The starting design is a nanobody that sits against an acylphosphatase from Methanolacinia, mainly through CDR2.

Target sequence: MAMAQDTDASGITEEQTPRLKTIEAYVTGKVQGVGFRACVRRIASQLSITGEVMNLEDGRVCIRASGDDIIIDKFLSSLQECPRAHIRDIDIYEKEPMDYEDFEIVRVY

Starting nanobody: EVQLVESGGGLVQAGESLRLSCAASGSTISDVTVGWYRQPPGKQREGVAAIKTLNLKYYAESVKGRFAISKANAKNTVYLQMNSLRPEDTAVYYCKVDQDNEDYWGQGTQVTVSS

Predicted structure:
């Protein structure tokens, strides 16, 4: 989609367009074997976030999440509410926008 | 008013580590976003890392896996641990606090990485 528009074609004031933001987050703490991935998927579904979550061999959990910029921040903050998980850190990297169909728990081989 | 003092910069060889400190006064770092920025020689200032509430830590892709941001709330201080330093990391590093829709900047600390 174009950034700026000619005035005749759109006739629209500059509105905030939906901005697909994709992040890759690494969650450190007591986050494996405690139902955390299922909790992440539930929160993502409630917020209409798409992407994936997976356990890593080093004990971290990796989350790839796509959605509205503001909703992504709410999603990340809401992970602290997951029962039985104890999050120490969430390290977040912005990625090129990517469109997922759903939010899935995936296996890293 | 918010005052920020960076320290910990210096001259190091590639592959070595440094830890930068940003001591804050006039702001409670647990309540605000604190970030590290750098200005390489002859280039514009760029974001490096930021820490928000709830230990949300954001990083530039160029420092992924090498730099780590942290805070010590009891000392009202934010740290940037810089590992596996490269000549491209040479810059003046600045701490920034974003409070009340205003940006407050430290004076900067020089980091020079020789090959």
């Amino acid at each position: 989609m174009a950034m700026a528009q000619d005035t005749d074609a759109s006739g629209i004031t500059e509105e905030q367009t939906p901005r697909l933001k994709t992040i890759e987050a690494y969650v450190t703490g007591k986050v494996q074997g405690v139902g955390f991935r299922a909790c992440v998927r539930r929160i993502a579904s409630q917020l209409s976030i798409t992407g994936e979550v997976m356990n890593l061999e080093d004990g971290r959990v990796c989350i790839r999440a796509s959605g509205d910029d503001i909703i992504i921040d709410k999603f990340l903050s809401s992970l602290q509410e997951c029962p039985r998980a104890h999050i120490r850190d969430i390290d977040i990297y912005e990625k090129e926008p990517m469109d997922y169909e759903d939010f899935e728990i995936v296996r890293v081989y | 008013e918010v005052q920020l003092v960076e320290s910990g910069g210096g001259l190091v060889q590639a592959g070595e580590s440094l830890r930068l400190s940003c001591a804050a006064s006039g702001s409670t770092i647990s309540d605000v976003t604190v970030g590290w920025y750098r200005q390489p020689p002859g280039k514009q200032r760029e974001g490096v890392a930021a820490i928000k509430t709830l230990n949300l830590k954001y990083y530039a892709e160029s420092v992924k896996g090498r730099f780590a941001i942290s805070k010590a709330n009891a000392k009202n201080t934010v740290y940037l641990q810089m590992n596996s330093l490269r000549p491209e990391d040479t810059a003046v590093y600045y701490c920034k606090v974003d409070q009340d829709n205003e940006d407050y900047w430290g004076q900067g600390t020089q980091v020079t990485v020789s090959s």

Numbering runs sequentially along each chain, without an antibody scheme. All structures and binding changes here are computed, not measured.

Binder N55, K57 and Y59 form backbone hydrogen bonds with target strand residues I90 and I92. Binder L56 rests on target L76, I90 and I92, while K52, L54 and Y58 reach a target helix. Framework E61 and K64 make salt bridges with target K95 and E24. Each step alters the template, the best design so far.

Problem: Does changing Y to V at position 58 and Y to L at 59 sacrifice predicted binding strength?

Solution: Yes, heavily, and the template stays. Y58 hydrogen-bonds to target D73 and touches I92, while Y59 lies against target D91 and Y93. The variant cannot be placed reliably, perhaps because smaller side chains cover less of the strand.

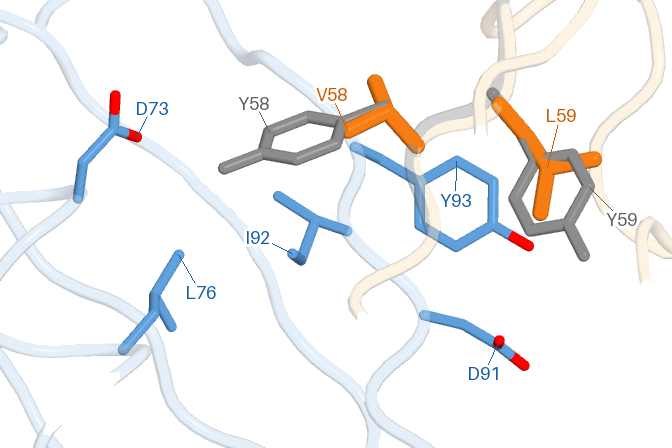
V58 and L59 on the template's pose near target D73, I92 and Y93, with old side chains gray, new ones orange and target residues blue. In every panel, a dashed line is a polar contact in that particular model; only those that persist from model to model count as bonds in the text.

Problem: Does changing L to F at position 54, N to D at 55 and Y to F at 58 leave predicted binding intact?

Solution: No, it is badly impaired, with no dependable pose. In the template, L54 touches target S77 and Q80, and N55 hydrogen-bonds to the backbone of target R88. Aspartate cannot donate that bond, one possible cause.

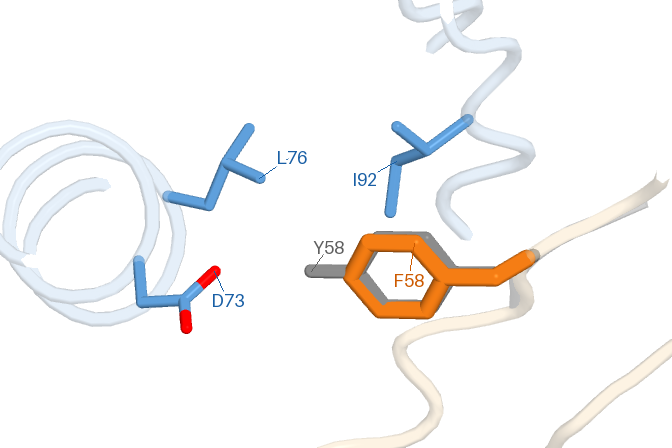
Y to F at 58, with target D73, L76 and I92.

Problem: Might V to L at position 32, L to K at 54 and Y to F at 58 make a weaker predicted binder?

Solution: Not weaker, just about equivalent, so the template stays. Position 32 has no lasting contact either way. K54 lets go of the helix, and binder K57 loses its packing against target D89. F58 gives up the D73 hydrogen bond but touches target L76 as well as I92, which may compensate.

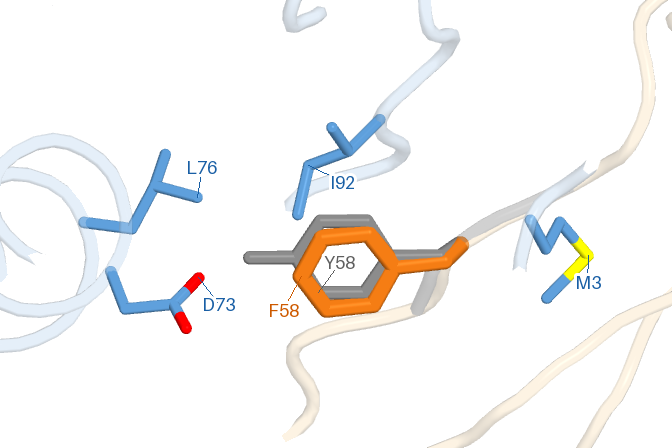
Y to F at 58, the old binder laid on the new pose, with target D73, L76 and I92.

Problem: Does changing L to K at position 54, Y to D at 58 and Y to W at 59 enhance predicted binding?

Solution: No, it falls sharply, and no clear pose emerges. K54 is tolerated in the previous step, so suspicion falls on D58, a negative charge near target D73, or on the bulkier W59.

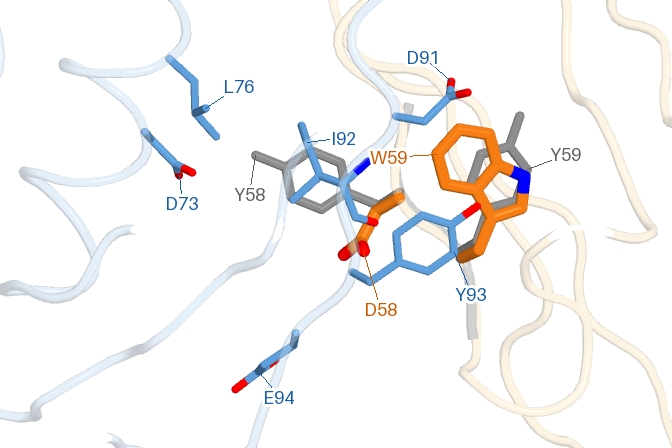
D58 and W59 on the template's pose, with target D73, I92 and Y93.

Problem: Do N to E at position 55, L to V at 56 and K to W at 57 sacrifice predicted strength?

Solution: Yes, a great deal, leaving the pose uncertain. W57 cannot keep the salt bridge to target D89, E55 brings an acid near it, and V56 has less reach toward the hydrophobic patch. Any could contribute.

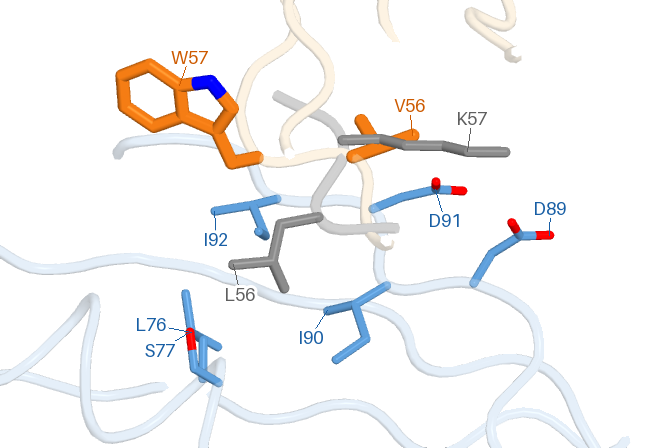
V56 and W57 on the template's pose, with target L76, D89 and I90.

Problem: Do K to R at position 52, T to G at 53 and Y to F at 58 leave predicted binding intact?

Solution: Yes, and they improve it greatly, giving a new template. R52 keeps the salt bridge to target D73, and F58 trades its hydrogen bond for contact with L76. Binder L54 releases the helix, while N55 now hydrogen-bonds to target Q80 and leans on R88. Position 53 makes no lasting contact, though glycine may let the loop settle differently. No single change can be credited.

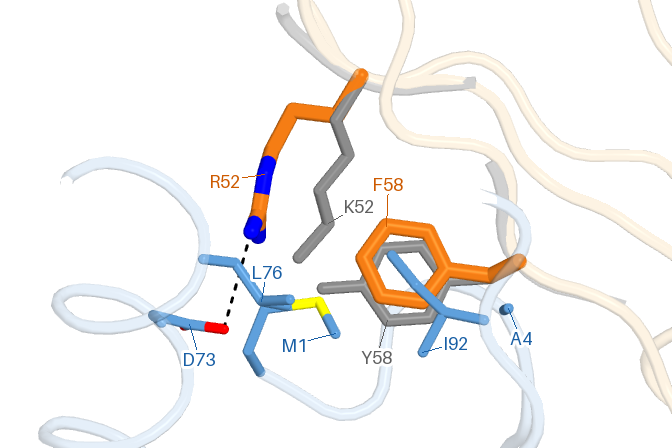
R52 and F58, with target D73, L76 and I92.

Problem: Might T to I at position 33, R to K at 52 and K to I at 57 weaken the predicted binding?

Solution: Yes, greatly, and the placement becomes unreliable. T33 has no stable contact, and lysine at 52 pairs with target D73 in the starting design, so losing the K57 bridge to target D89 is a plausible cause.

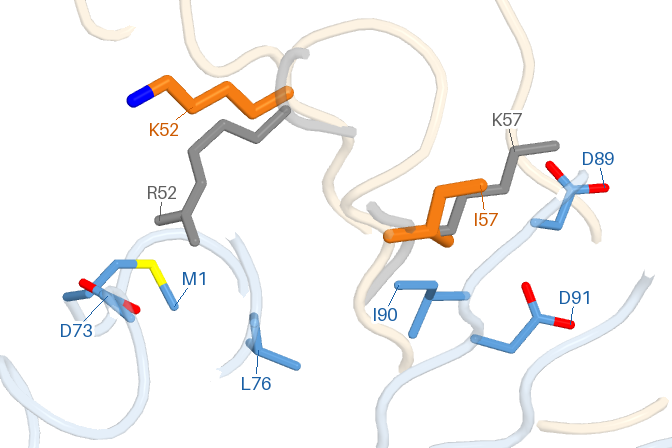
K52 and I57 on the template's pose, with target D73 and D89.

Problem: Do D to E at position 98, Q to K at 99 and D to G at 100 enhance predicted binding?

Solution: Yes, and all three enter the template. These CDR3 residues have no lasting hold on the target before or after, so contacts do not explain the gain.

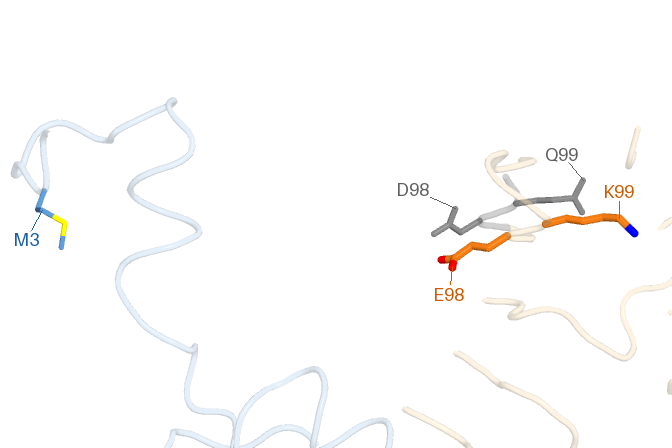
E98 and K99, with target M3.

Problem: Do N to D at position 55 and L to I at 56 sacrifice predicted strength?

Solution: Yes, severely, with no trustworthy pose. D55 replaces the amide bonded to target Q80 with a charge near D89. The branching of I56 may also fit target I90 and I92 less well than leucine does.

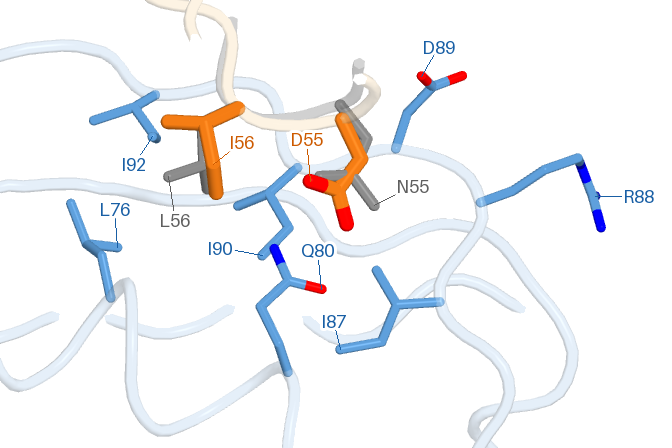
D55 and I56 on the template's pose, with target Q80, D89, I90 and I92.

Problem: Do N to I at position 55 and F to I at 58 leave predicted binding intact?

Solution: No, it is much impaired, and the pose moves. I55 loses the Q80 hydrogen bond but nestles against target Q80, R88 and D89. I58 keeps target I92 but exchanges L76 for M3, suggesting that the ring bridges helix and strand better.

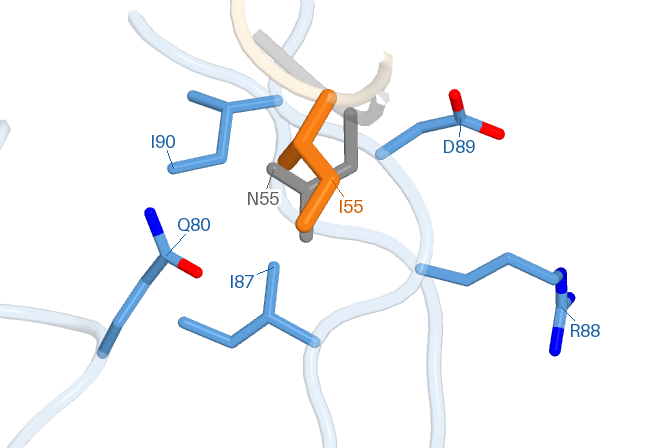
N to I at 55, with target Q80, R88 and D89.

Problem: Might L to H at position 56, F to A at 58 and Y to Q at 59 give a weaker predicted binder?

Solution: Yes, far weaker, without a settled pose. All three original side chains lie along target I90 to Y93, and smaller or more polar replacements probably leave that surface poorly covered.

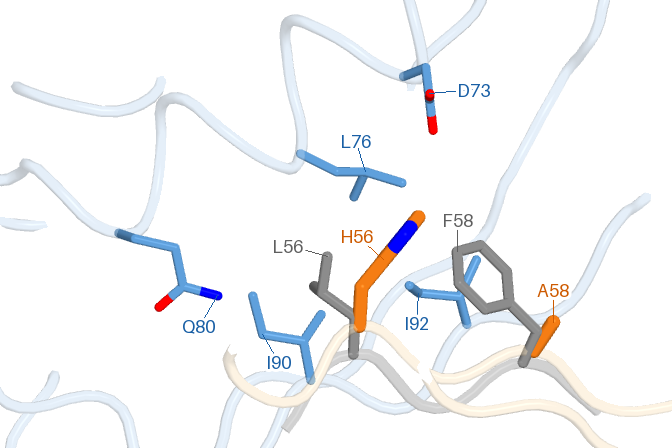
H56 and A58 on the template's pose, with target L76, I90 and I92.

Problem: Do N to I at position 55, K to I at 57 and Y to D at 59 enhance predicted binding?

Solution: No, it drops steeply, and the pose is indeterminate. Beyond losing the N55 hydrogen bond, the variant removes the charge facing target D89 and puts an acid near D91, which likely repels it.

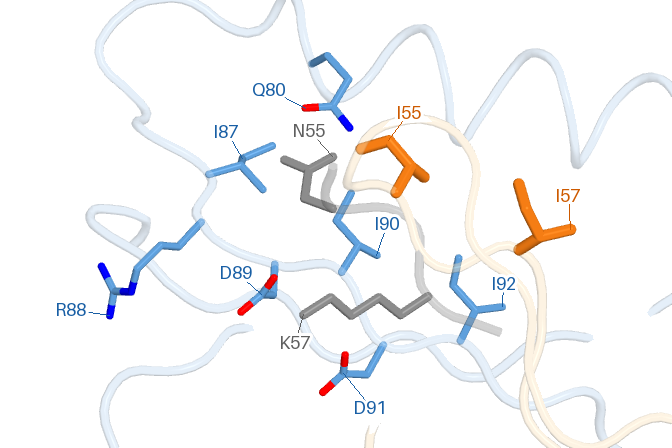
I55 and I57 on the template's pose, with target Q80, D89 and D91.

Problem: Do L to S at position 54, N to Y at 55 and Y to F at 59 sacrifice predicted strength?

Solution: Yes, so the template stays. Position 54 still only grazes target D89, and F59 keeps the tyrosine's contacts. Y55 bonds to target Q80 and touches I90 in place of R88. Binder A50 gains target M3, but L56 loses I92, which may be the cost.

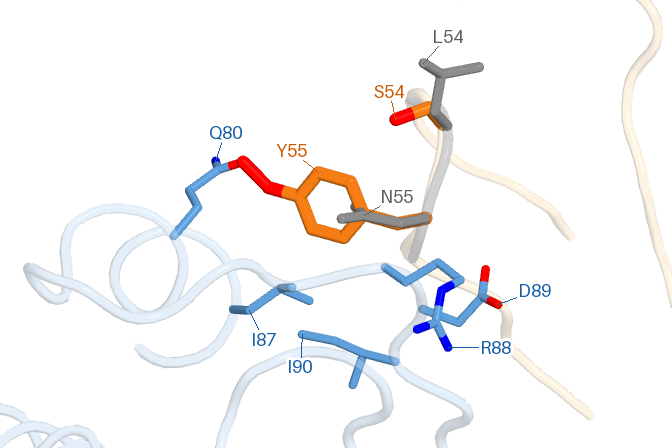
S54 and Y55, with target Q80, R88 and I90.

Problem: Do N to R at position 55 and F to I at 58 leave predicted binding intact?

Solution: No, it suffers greatly, and no firm pose is found. R55 may crowd or repel target R88, and I58 again removes the ring from L76.

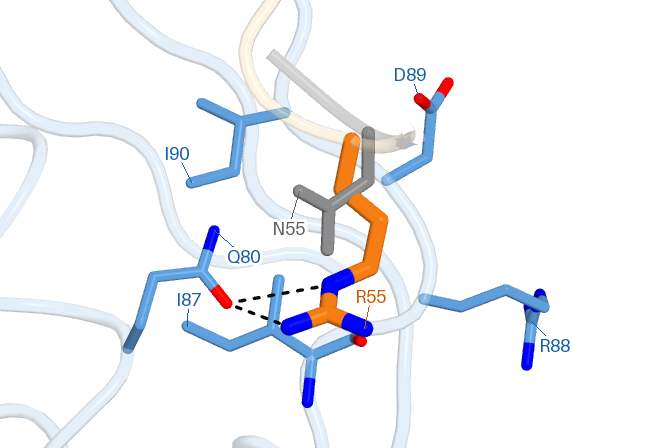
N to R at 55, with target Q80 and R88.

Problem: Might N to V at position 55 and D to N at 103 make a weaker predicted binder?

Solution: Not weaker; stronger, in fact, and both join the template. The pose shifts, and V55 trades the Q80 hydrogen bond for a snug fit against target Q80, D89 and I90, keeping its backbone bond. Binder K57 loses its packing against D89. Position 103, in CDR3, has no persistent contact. Valine's fit is a plausible, though not isolated, cause.

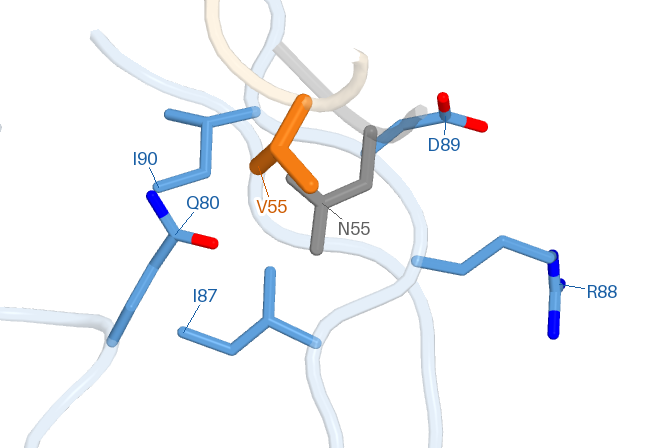
N to V at 55, with target Q80, D89 and I90.

Problem: Do T to A at position 33, R to L at 52 and L to F at 54 enhance predicted binding?

Solution: No, they reduce it, and the template stays. L52 loses the salt bridge to target D73, the likeliest cost, while position 54 still just brushes R88 and D89. New contacts from A33 to target M1 and from binder K64 to target Y26 evidently fall short.

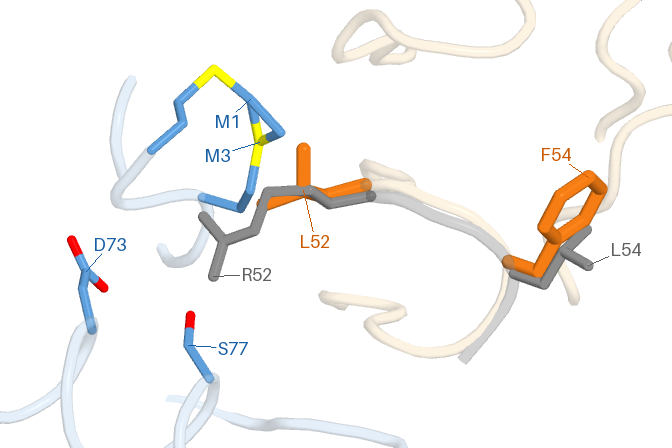
L52 and F54, with target M1, D73 and S77.

The best design carries R52, G53, V55, F58, E98, K99, G100 and N103, and is predicted to bind far better than the start, with a confidently modelled interface.

Final sequence: EVQLVESGGGLVQAGESLRLSCAASGSTISDVTVGWYRQPPGKQREGVAAIRGLVLKFYAESVKGRFAISKANAKNTVYLQMNSLRPEDTAVYYCKVEKGNENYWGQGTQVTVSS

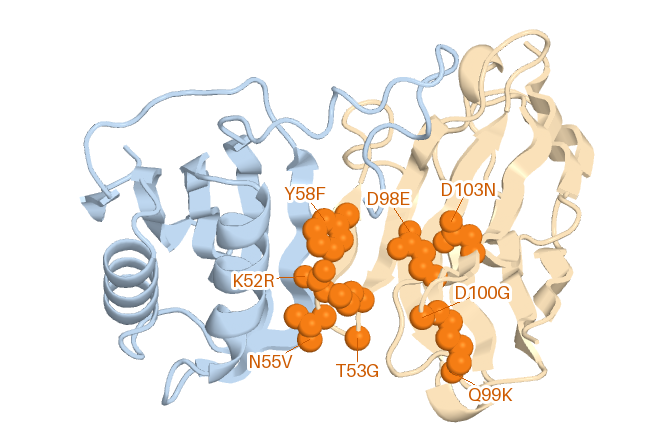
The final complex, target pale blue and binder pale orange, with side chains that differ from the start as orange spheres.

For this target, the predictions favor a CDR2 whose backbone at 55, 57 and 59 pairs with target I90 and I92. They favor positive charges at binder 52 and 57, facing target D73 and D89, and a compact, uncharged residue such as valine at 55. L56 and F58 cover the hydrophobic patch of target L76, I90 and I92, with an aromatic ring at 59 against D91 and Y93. Framework E61 and K64 keep their salt bridges, while 54 seems less important. They disfavor charge at 55, acids at 58 or 59, loss of either ring, and hydrophobic replacements at 52 or 57, though each of these appears only alongside other changes.